User: The target is a Herbaspirillum helix-turn-helix transcriptional regulator: MDSHKIAIGQRLRMIRLRMGISQNLFARALNTAPNHICQIERGRCVPGSRLLCLMREQFGIDITWLLSGHSASTSSSLLKREIAALVADYDRADANGKAFLIYTASFLAEGKEQKPGTIPTKKTGR

The starting binder is a nanobody: QVQLVESGGGLVQVGGSLRLSCVVSGSDSEPLVDGWYRQAPGKRREMVADIIRSGIEEYAGSVKGRFTISRDNAKKTSYLQMNNVKPEDTGVYYCRLFGEWLYWGQGTQVTVSS

Computed backbone of the complex, before any changes:
Amino acid sequence: MDSHKIAIGQRLRMIRLRMGISQNLFARALNTAPNHICQIERGRCVPGSRLLCLMREQFGIDITWLLSGHSASTSSSLLKREIAALVADYDRADANGKAFLIYTASFLAEGKEQKPGTIPTKKTGR
Amino acid sequence: QVQLVESGGGLVQVGGSLRLSCVVSGSDSEPLVDGWYRQAPGKRREMVADIIRSGIEEYAGSVKGRFTISRDNAKKTSYLQMNNVKPEDTGVYYCRLFGEWLYWGQGTQVTVSS
């Protein structure tokens, strides 16, 4: 058993069960046989490119996540949430608030210019 | 906030017909799946019918040929047409919708009298 195929099948099964639909309905929507979906979910084969396109097209499935277990934004998802929150606050602010946010961000960013040799670089560990 | 409101439930005689409606509010996007489930007293909730965005339908074997699911995208409404009803069709009928999340309605009672 290929562990990569098993993981893909488990993720596809999870997506299908989250939608609450049968393998039969899922297969019909993807123009394939229910047994084909069953075999993929059990890790016995992988979806081909045509099937992957239909998965994205019909159900909005994140194909990168399905195949790898990581979305395009996995490594930066926390940063993206923080930035999105900041943008939302900016968008809701009136003109004075927008100016204050820009001023404050600029002020803090200018203060980050480092003195030579004062802060050691740290590696991000796993 | 997404809300699903069922209507059209009630008392119906064996062999009769009833149409259930489910109106969706608070969603800007077209759902991927609309469905109807039912629960009889003391039993688990079971699928009755599903319809996906492309129009492909699936029915429980016990209702196939008697029930029809449909949807009206302009009214954001799904329908369950129940024909030739039987006593075993008695239960609480829930609509459900899958888009970004799975949503359920509050349920509507259908009672089939002999």

Where do they meet?

Reply: The nanobody's three CDR loops and framework Tyr37 cover a largely helical patch, spanning target Arg18 to Ala29 plus Phe59. Numbering is sequential along each chain, not an antibody scheme. All structures and outcomes here are computed, not measured. Each step is compared with the best design so far, the parent sequence, and only improvements carry forward.

User: Rate p.Glu57Tyr with p.Phe98Trp: helps, hurts or neutral? In CDR2, Glu57's backbone hydrogen-bonds to target Arg28; in CDR3, Phe98 rests against target Arg18 and Met19.

Reply: It hurts, in the prediction. Both positions keep their contacts, but binder Arg96 loses its hold on target Gly20. The larger tryptophan may crowd that corner.

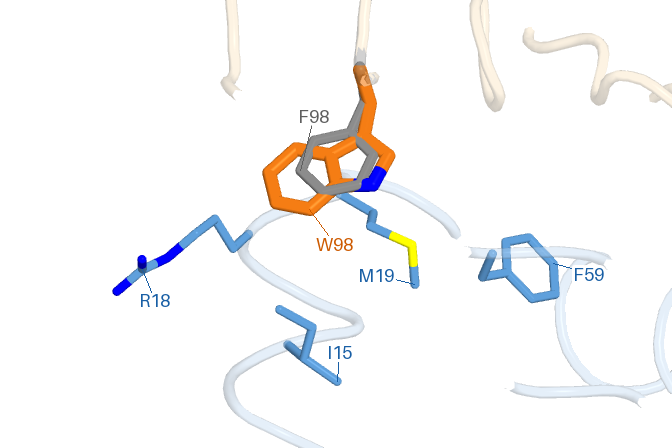
Binder p.Phe98Trp, old side chain gray and new orange, with target Arg18 and Met19 in blue. Each close-up shows one of several predicted models, with close polar atoms joined by dashes; the discussion ignores those that don't recur across predictions.

User: Claim: p.Ile52Val, p.Glu57Thr and p.Phe98Tyr improve predicted binding. Alongside those same two positions, this changes CDR2's Ile52, which touches target Leu25 and Ala29. Agree?

Reply: Agree, modelled binding improves, making this the parent sequence. As the pose shifts, Val52 meets target Leu25 and Phe59, Thr57 keeps the backbone bond, and Tyr98 hydrogen-bonds to target Arg18. The smaller valine may fit this hydrophobic patch better.

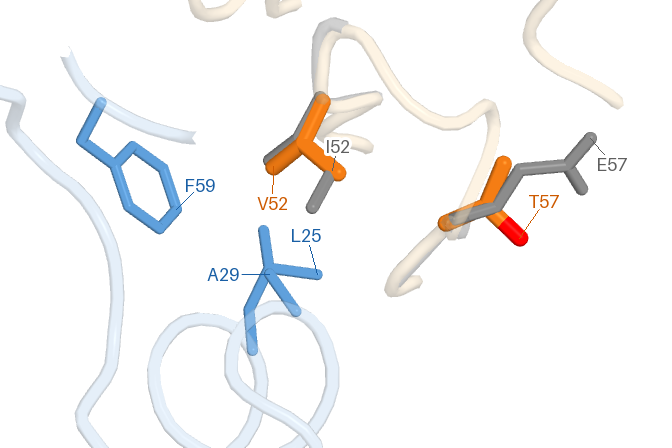
Binder p.Ile52Val and p.Glu57Thr with target Leu25, Ala29 and Phe59.

User: Do p.Asp50Glu, p.Ser54Gln and p.Arg96Asp give a stronger predicted partner? Asp50 touches target Leu25, Ser54 grazes target Gln58, and Arg96 hydrogen-bonds to target Met19's backbone.

Reply: No, a far weaker one is predicted, with no reliable placement. Aspartate cannot donate arginine's hydrogen bond, which may contribute.

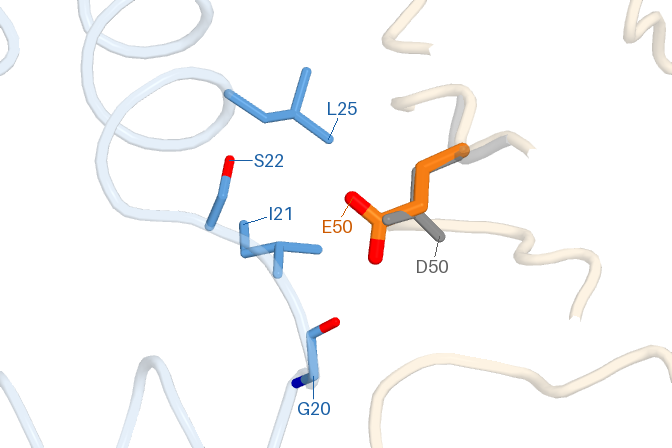
Binder p.Asp50Glu with target Ile21, Ser22 and Leu25.

User: Rate p.Ile56Leu, p.Glu58Leu and p.Tyr103Lys. Ile56 lies against target Leu25 and Arg28, Glu58 hydrogen-bonds to target Ser22 and Asn24, and Tyr103 has no consistent contact.

Reply: They hurt predicted binding badly, leaving the pose uncertain. A plausible cause is that leucine cannot make Glu58's hydrogen bonds.

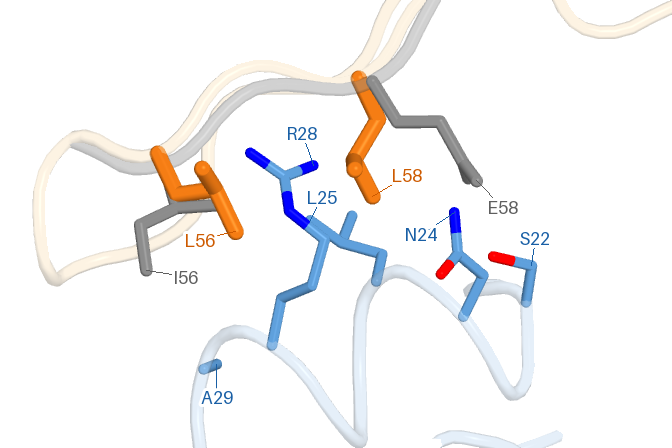
Binder p.Glu58Leu and p.Ile56Leu with target Ser22, Asn24 and Leu25.

User: Claim: p.Leu32Met with p.Val33Arg makes a better predicted binder. These CDR1 residues touch target Phe59 and Ile21, respectively. Agree?

Reply: Disagree; computed binding is far worse, and no dependable pose emerges. Arginine is probably too long and charged for valine's hydrophobic spot.

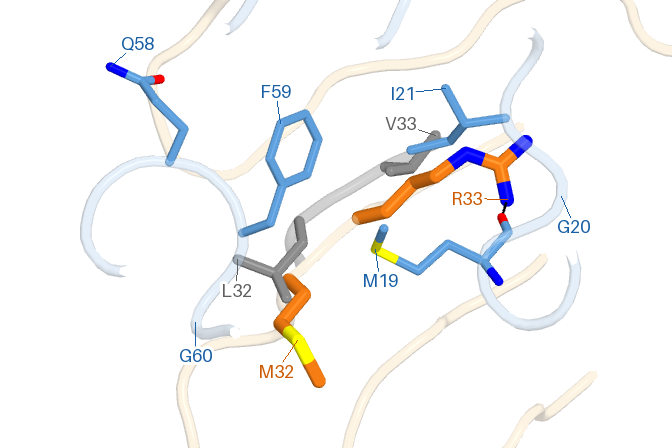
Binder p.Leu32Met and p.Val33Arg with target Ile21 and Phe59.

User: Do p.Tyr98Phe and p.Glu100Ser strengthen the modelled complex? Tyr98 hydrogen-bonds to target Arg18, which Glu100 only brushes.

Reply: No, it is predicted to be about equivalent, so the parent sequence stays. Phe98 loses the bond but still lies against target Arg18 and Met19, suggesting the hydroxyl is dispensable.

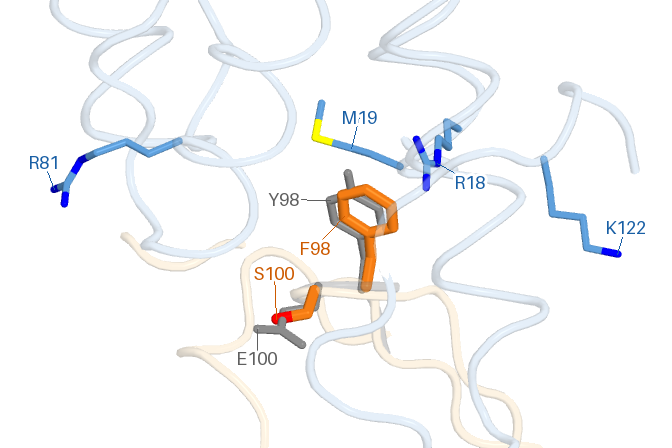
Binder p.Tyr98Phe and p.Glu100Ser with target Arg18 and Met19.

User: Rate p.Leu32Tyr, p.Ser54Ala and p.Arg96Leu. The old residues meet target Phe59, Gln58 (lightly) and Met19's backbone, respectively.

Reply: They hurt modelled binding. Tyr32 spreads across target Gln58, Phe59 and Gly60, but the pose shifts, Leu96 only grazes target Met19, and Tyr37 loses its bond to target Gly20. The extra packing may not repay the loss of arginine's hydrogen bond.

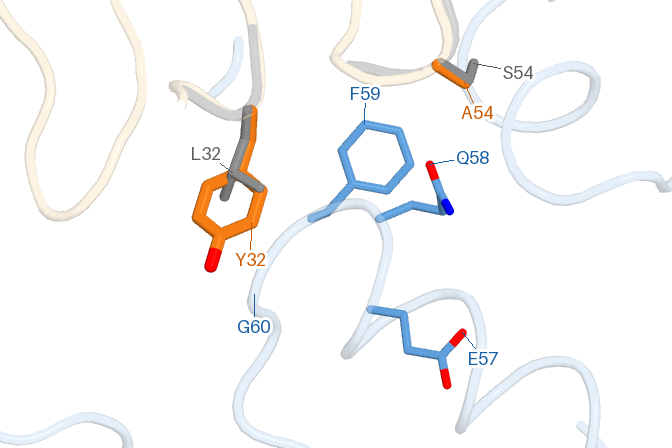
Binder p.Leu32Tyr and p.Ser54Ala with target Gln58, Phe59 and Gly60.

User: Claim: p.Leu32Ile with p.Ile56Val improves expected binding. Leu32 touches target Phe59; Ile56 touches target Leu25 and Arg28. Agree?

Reply: Agree, it is predicted to bind better and becomes the parent sequence. Both positions keep their partners in a shifted pose, while Tyr37 loses its bond to target Gly20. The contacts don't explain the gain.

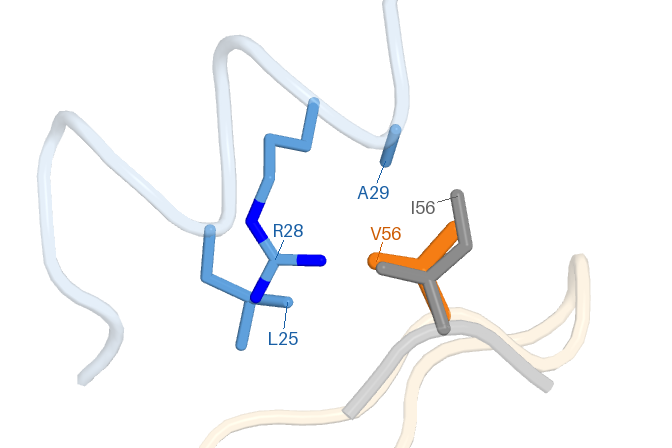
Binder p.Ile56Val with target Leu25, Arg28 and Ala29.

User: Do p.Ser54Gly, p.Val56Pro and p.Glu58Lys make a stronger predicted partner? Ser54's backbone now bonds to target Gln58, Val56 touches target Leu25 and Arg28, and Glu58 bonds to target Ser22 and Asn24.

Reply: No, a far weaker one is expected, without a trustworthy pose. Glycine and proline may distort CDR2, and the charge reversal may disrupt its hydrogen bonds.

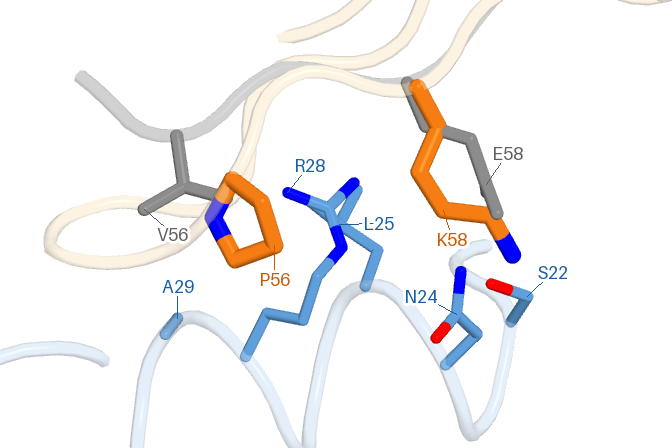
Binder p.Glu58Lys and p.Val56Pro with target Ser22, Asn24 and Arg28.

User: Rate p.Ser54Asn, p.Trp101Arg and p.Leu102Met. Ser54 has that backbone bond to target Gln58; the two CDR3 residues lack lasting contacts.

Reply: They help predicted binding and enter the parent sequence. Asn54 keeps the bond, nestles against target Gln58 and hydrogen-bonds to target Ala29's backbone. Arg101 stays free, and Met102 skims target Arg18 to Gly20. Asparagine's bridge between two helices may explain the gain, though it isn't tested alone.

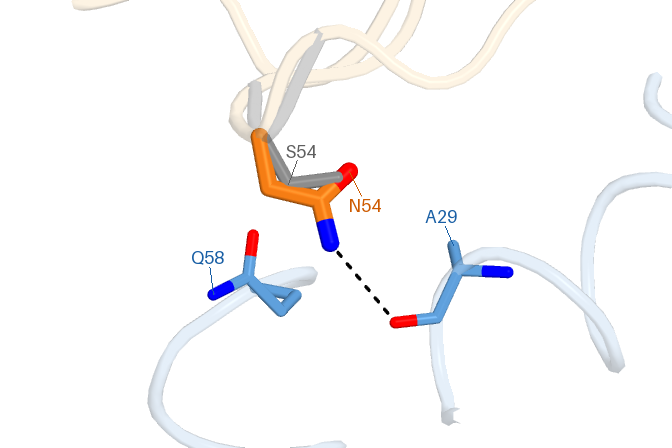
Binder p.Ser54Asn with target Ala29 and Gln58.

User: Claim: p.Arg53Gln with p.Glu58Ala improves computed binding. Arg53 bonds to target Glu57's backbone; binder Glu58 bonds to target Ser22 and touches target Leu25. Agree?

Reply: Disagree; predicted binding is worse. Gln53 merely brushes target Gln58, and Ala58 retains only the contact with target Leu25. The lost hydrogen bonds probably matter.

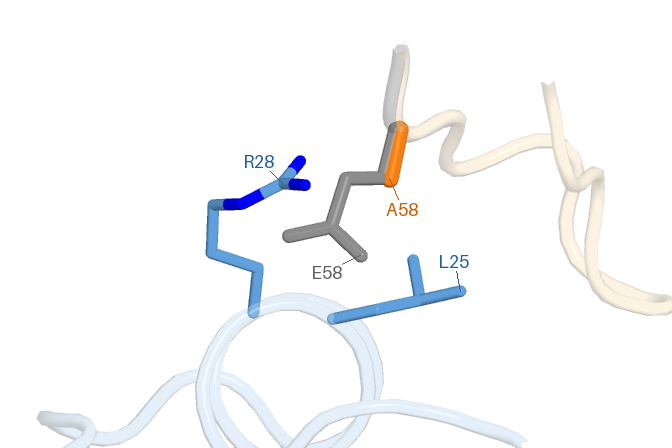
Binder p.Glu58Ala with target Leu25 and Arg28.

User: Do p.Val52Pro, p.Arg96Thr and p.Met102Phe strengthen predicted binding? Val52 touches target Leu25 and Phe59; Arg96 bonds to the target backbone at Met19 and Gly20, residues Met102 skims.

Reply: No, the modelled partner is far weaker and cannot be placed reliably. Threonine is probably too short to replace arginine, and proline may deform CDR2.

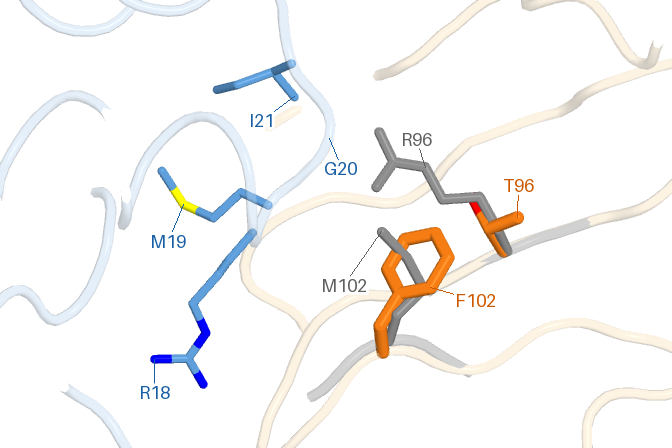
Binder p.Met102Phe and p.Arg96Thr with target Arg18, Met19 and Gly20.

User: Rate p.Asn54Trp with p.Glu58Phe. Asn54 bridges target Ala29 and Gln58; Glu58 bonds to target Ser22.

Reply: They hurt greatly in the prediction, which finds no convincing pose. Bulky aromatics likely suit these polar contacts poorly.

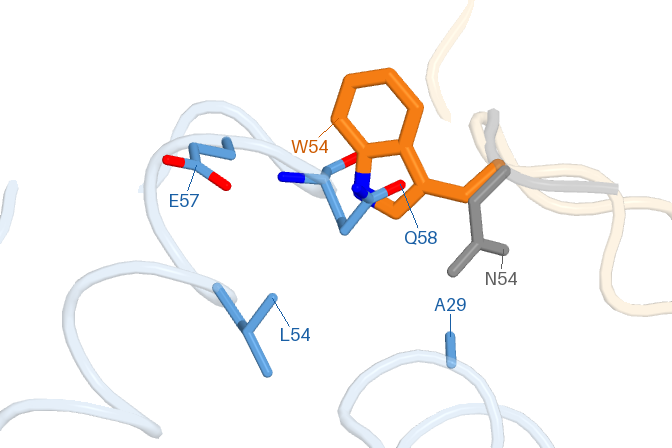
Binder p.Asn54Trp with target Ala29 and Gln58.

User: Claim: p.Thr57Ile, p.Arg96Lys and p.Arg101Trp make a better predicted binder. Thr57's backbone bonds to target Arg28, Arg96 bonds to target Met19 and Gly20, and Arg101 has no regular partner. Agree?

Reply: Disagree; modelled binding is worse. Ile57 and Lys96 preserve those bonds, but the pose shifts and Asn54 trades its backbone bond to target Gln58 for a side-chain one. That rearrangement may be the cost.

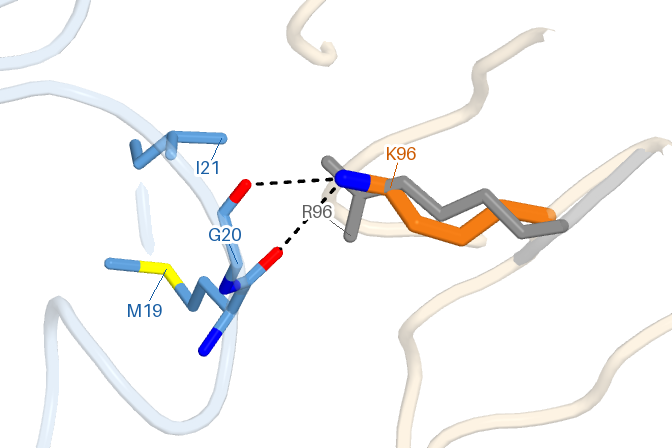
Binder p.Arg96Lys with target Met19, Gly20 and Ile21.

User: Do p.Ile32Pro, p.Thr57Gly and p.Met102Leu give a stronger computed partner? The old residues meet target Phe59, Arg28 and, faintly, Arg18 to Gly20, respectively.

Reply: No, a far weaker one is predicted. Pro32 touches target Met19 and Phe59, and Gly57 keeps the backbone bond, while other contacts come and go. They don't readily explain so large a drop; altered backbone flexibility might.

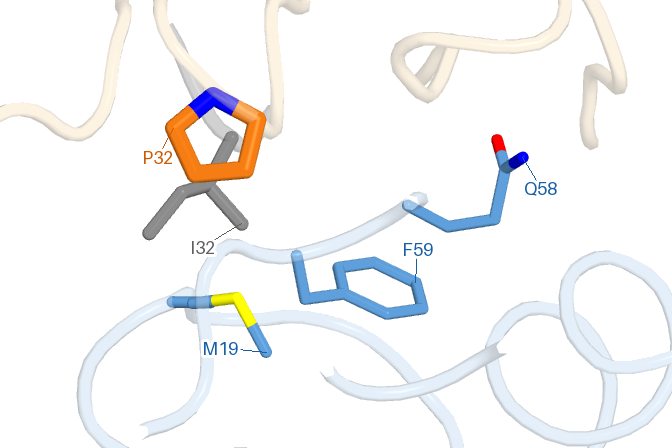
Binder p.Ile32Pro with target Met19 and Phe59.

User: Rate p.Ile32Val, p.Arg53Gly and p.Thr57Ile. Ile32 touches target Phe59, Arg53 bonds to target Glu57's backbone, and Thr57 bonds to target Arg28.

Reply: They severely hurt predicted binding, and the placement is unresolved. Removing Arg53's side chain may both cost a bond and loosen CDR2.

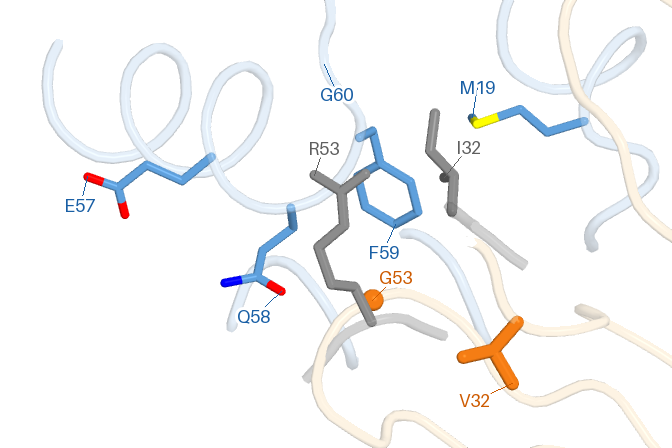
Binder p.Arg53Gly and p.Ile32Val with target Glu57 and Phe59.

User: Claim: p.Val33Thr, p.Thr57Val and p.Arg101Gly improve modelled binding. Val33 touches target Ile21, Thr57 bonds to target Arg28, and Arg101 remains free. Agree?

Reply: Disagree; predicted binding is far worse. Thr33 adds a bond to target Met19's backbone, but binder Arg53, Asn54 and Arg96 lose bonds to target Glu57, Gln58 and Gly20, respectively. The local gain seems outweighed by losses across the interface.

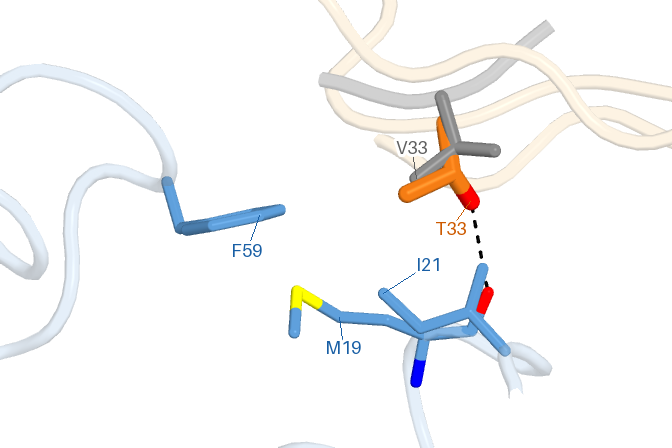
Binder p.Val33Thr with target Met19, Ile21 and Phe59.

User: Which design comes out best, and what does this target want?

Reply: The best, far ahead of the start in predicted binding and with a confidently modelled interface, is: QVQLVESGGGLVQVGGSLRLSCVVSGSDSEPIVDGWYRQAPGKRREMVADIVRNGVTEYAGSVKGRFTISRDNAKKTSYLQMNNVKPEDTGVYYCRLYGERMYWGQGTQVTVSS

It carries p.Leu32Ile, p.Ile52Val, p.Ser54Asn, p.Ile56Val, p.Glu57Thr, p.Phe98Tyr, p.Trp101Arg and p.Leu102Met.

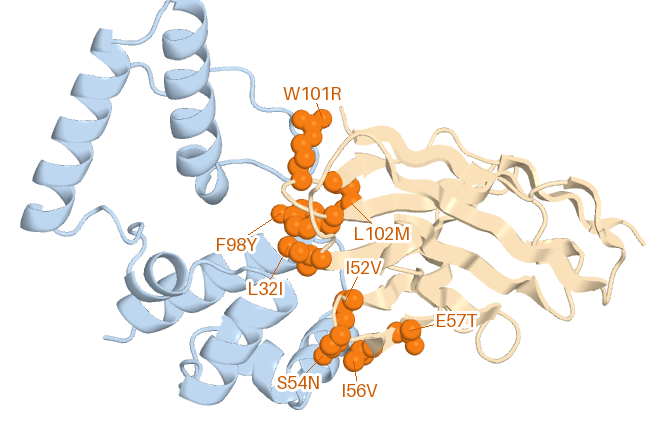
The final complex, target pale blue and binder pale orange, with changed side chains as orange spheres.

The predictions favor compact, branched hydrophobic residues at binder positions 32, 33, 52 and 56, covering target Ile21, Leu25 and Phe59, and tyrosine or phenylalanine at 98 against target Arg18 and Met19. Around these they favor hydrogen bonds: binder Arg53, Asn54 and Arg96 to the target's backbone, Glu58 to target Ser22, and Thr57's backbone to target Arg28.

They disfavor proline or glycine at loop contact positions, polar residues at binder position 33, and replacing binder Glu58 or Arg96. Because the replacements come in groups, each single-position preference remains an inference.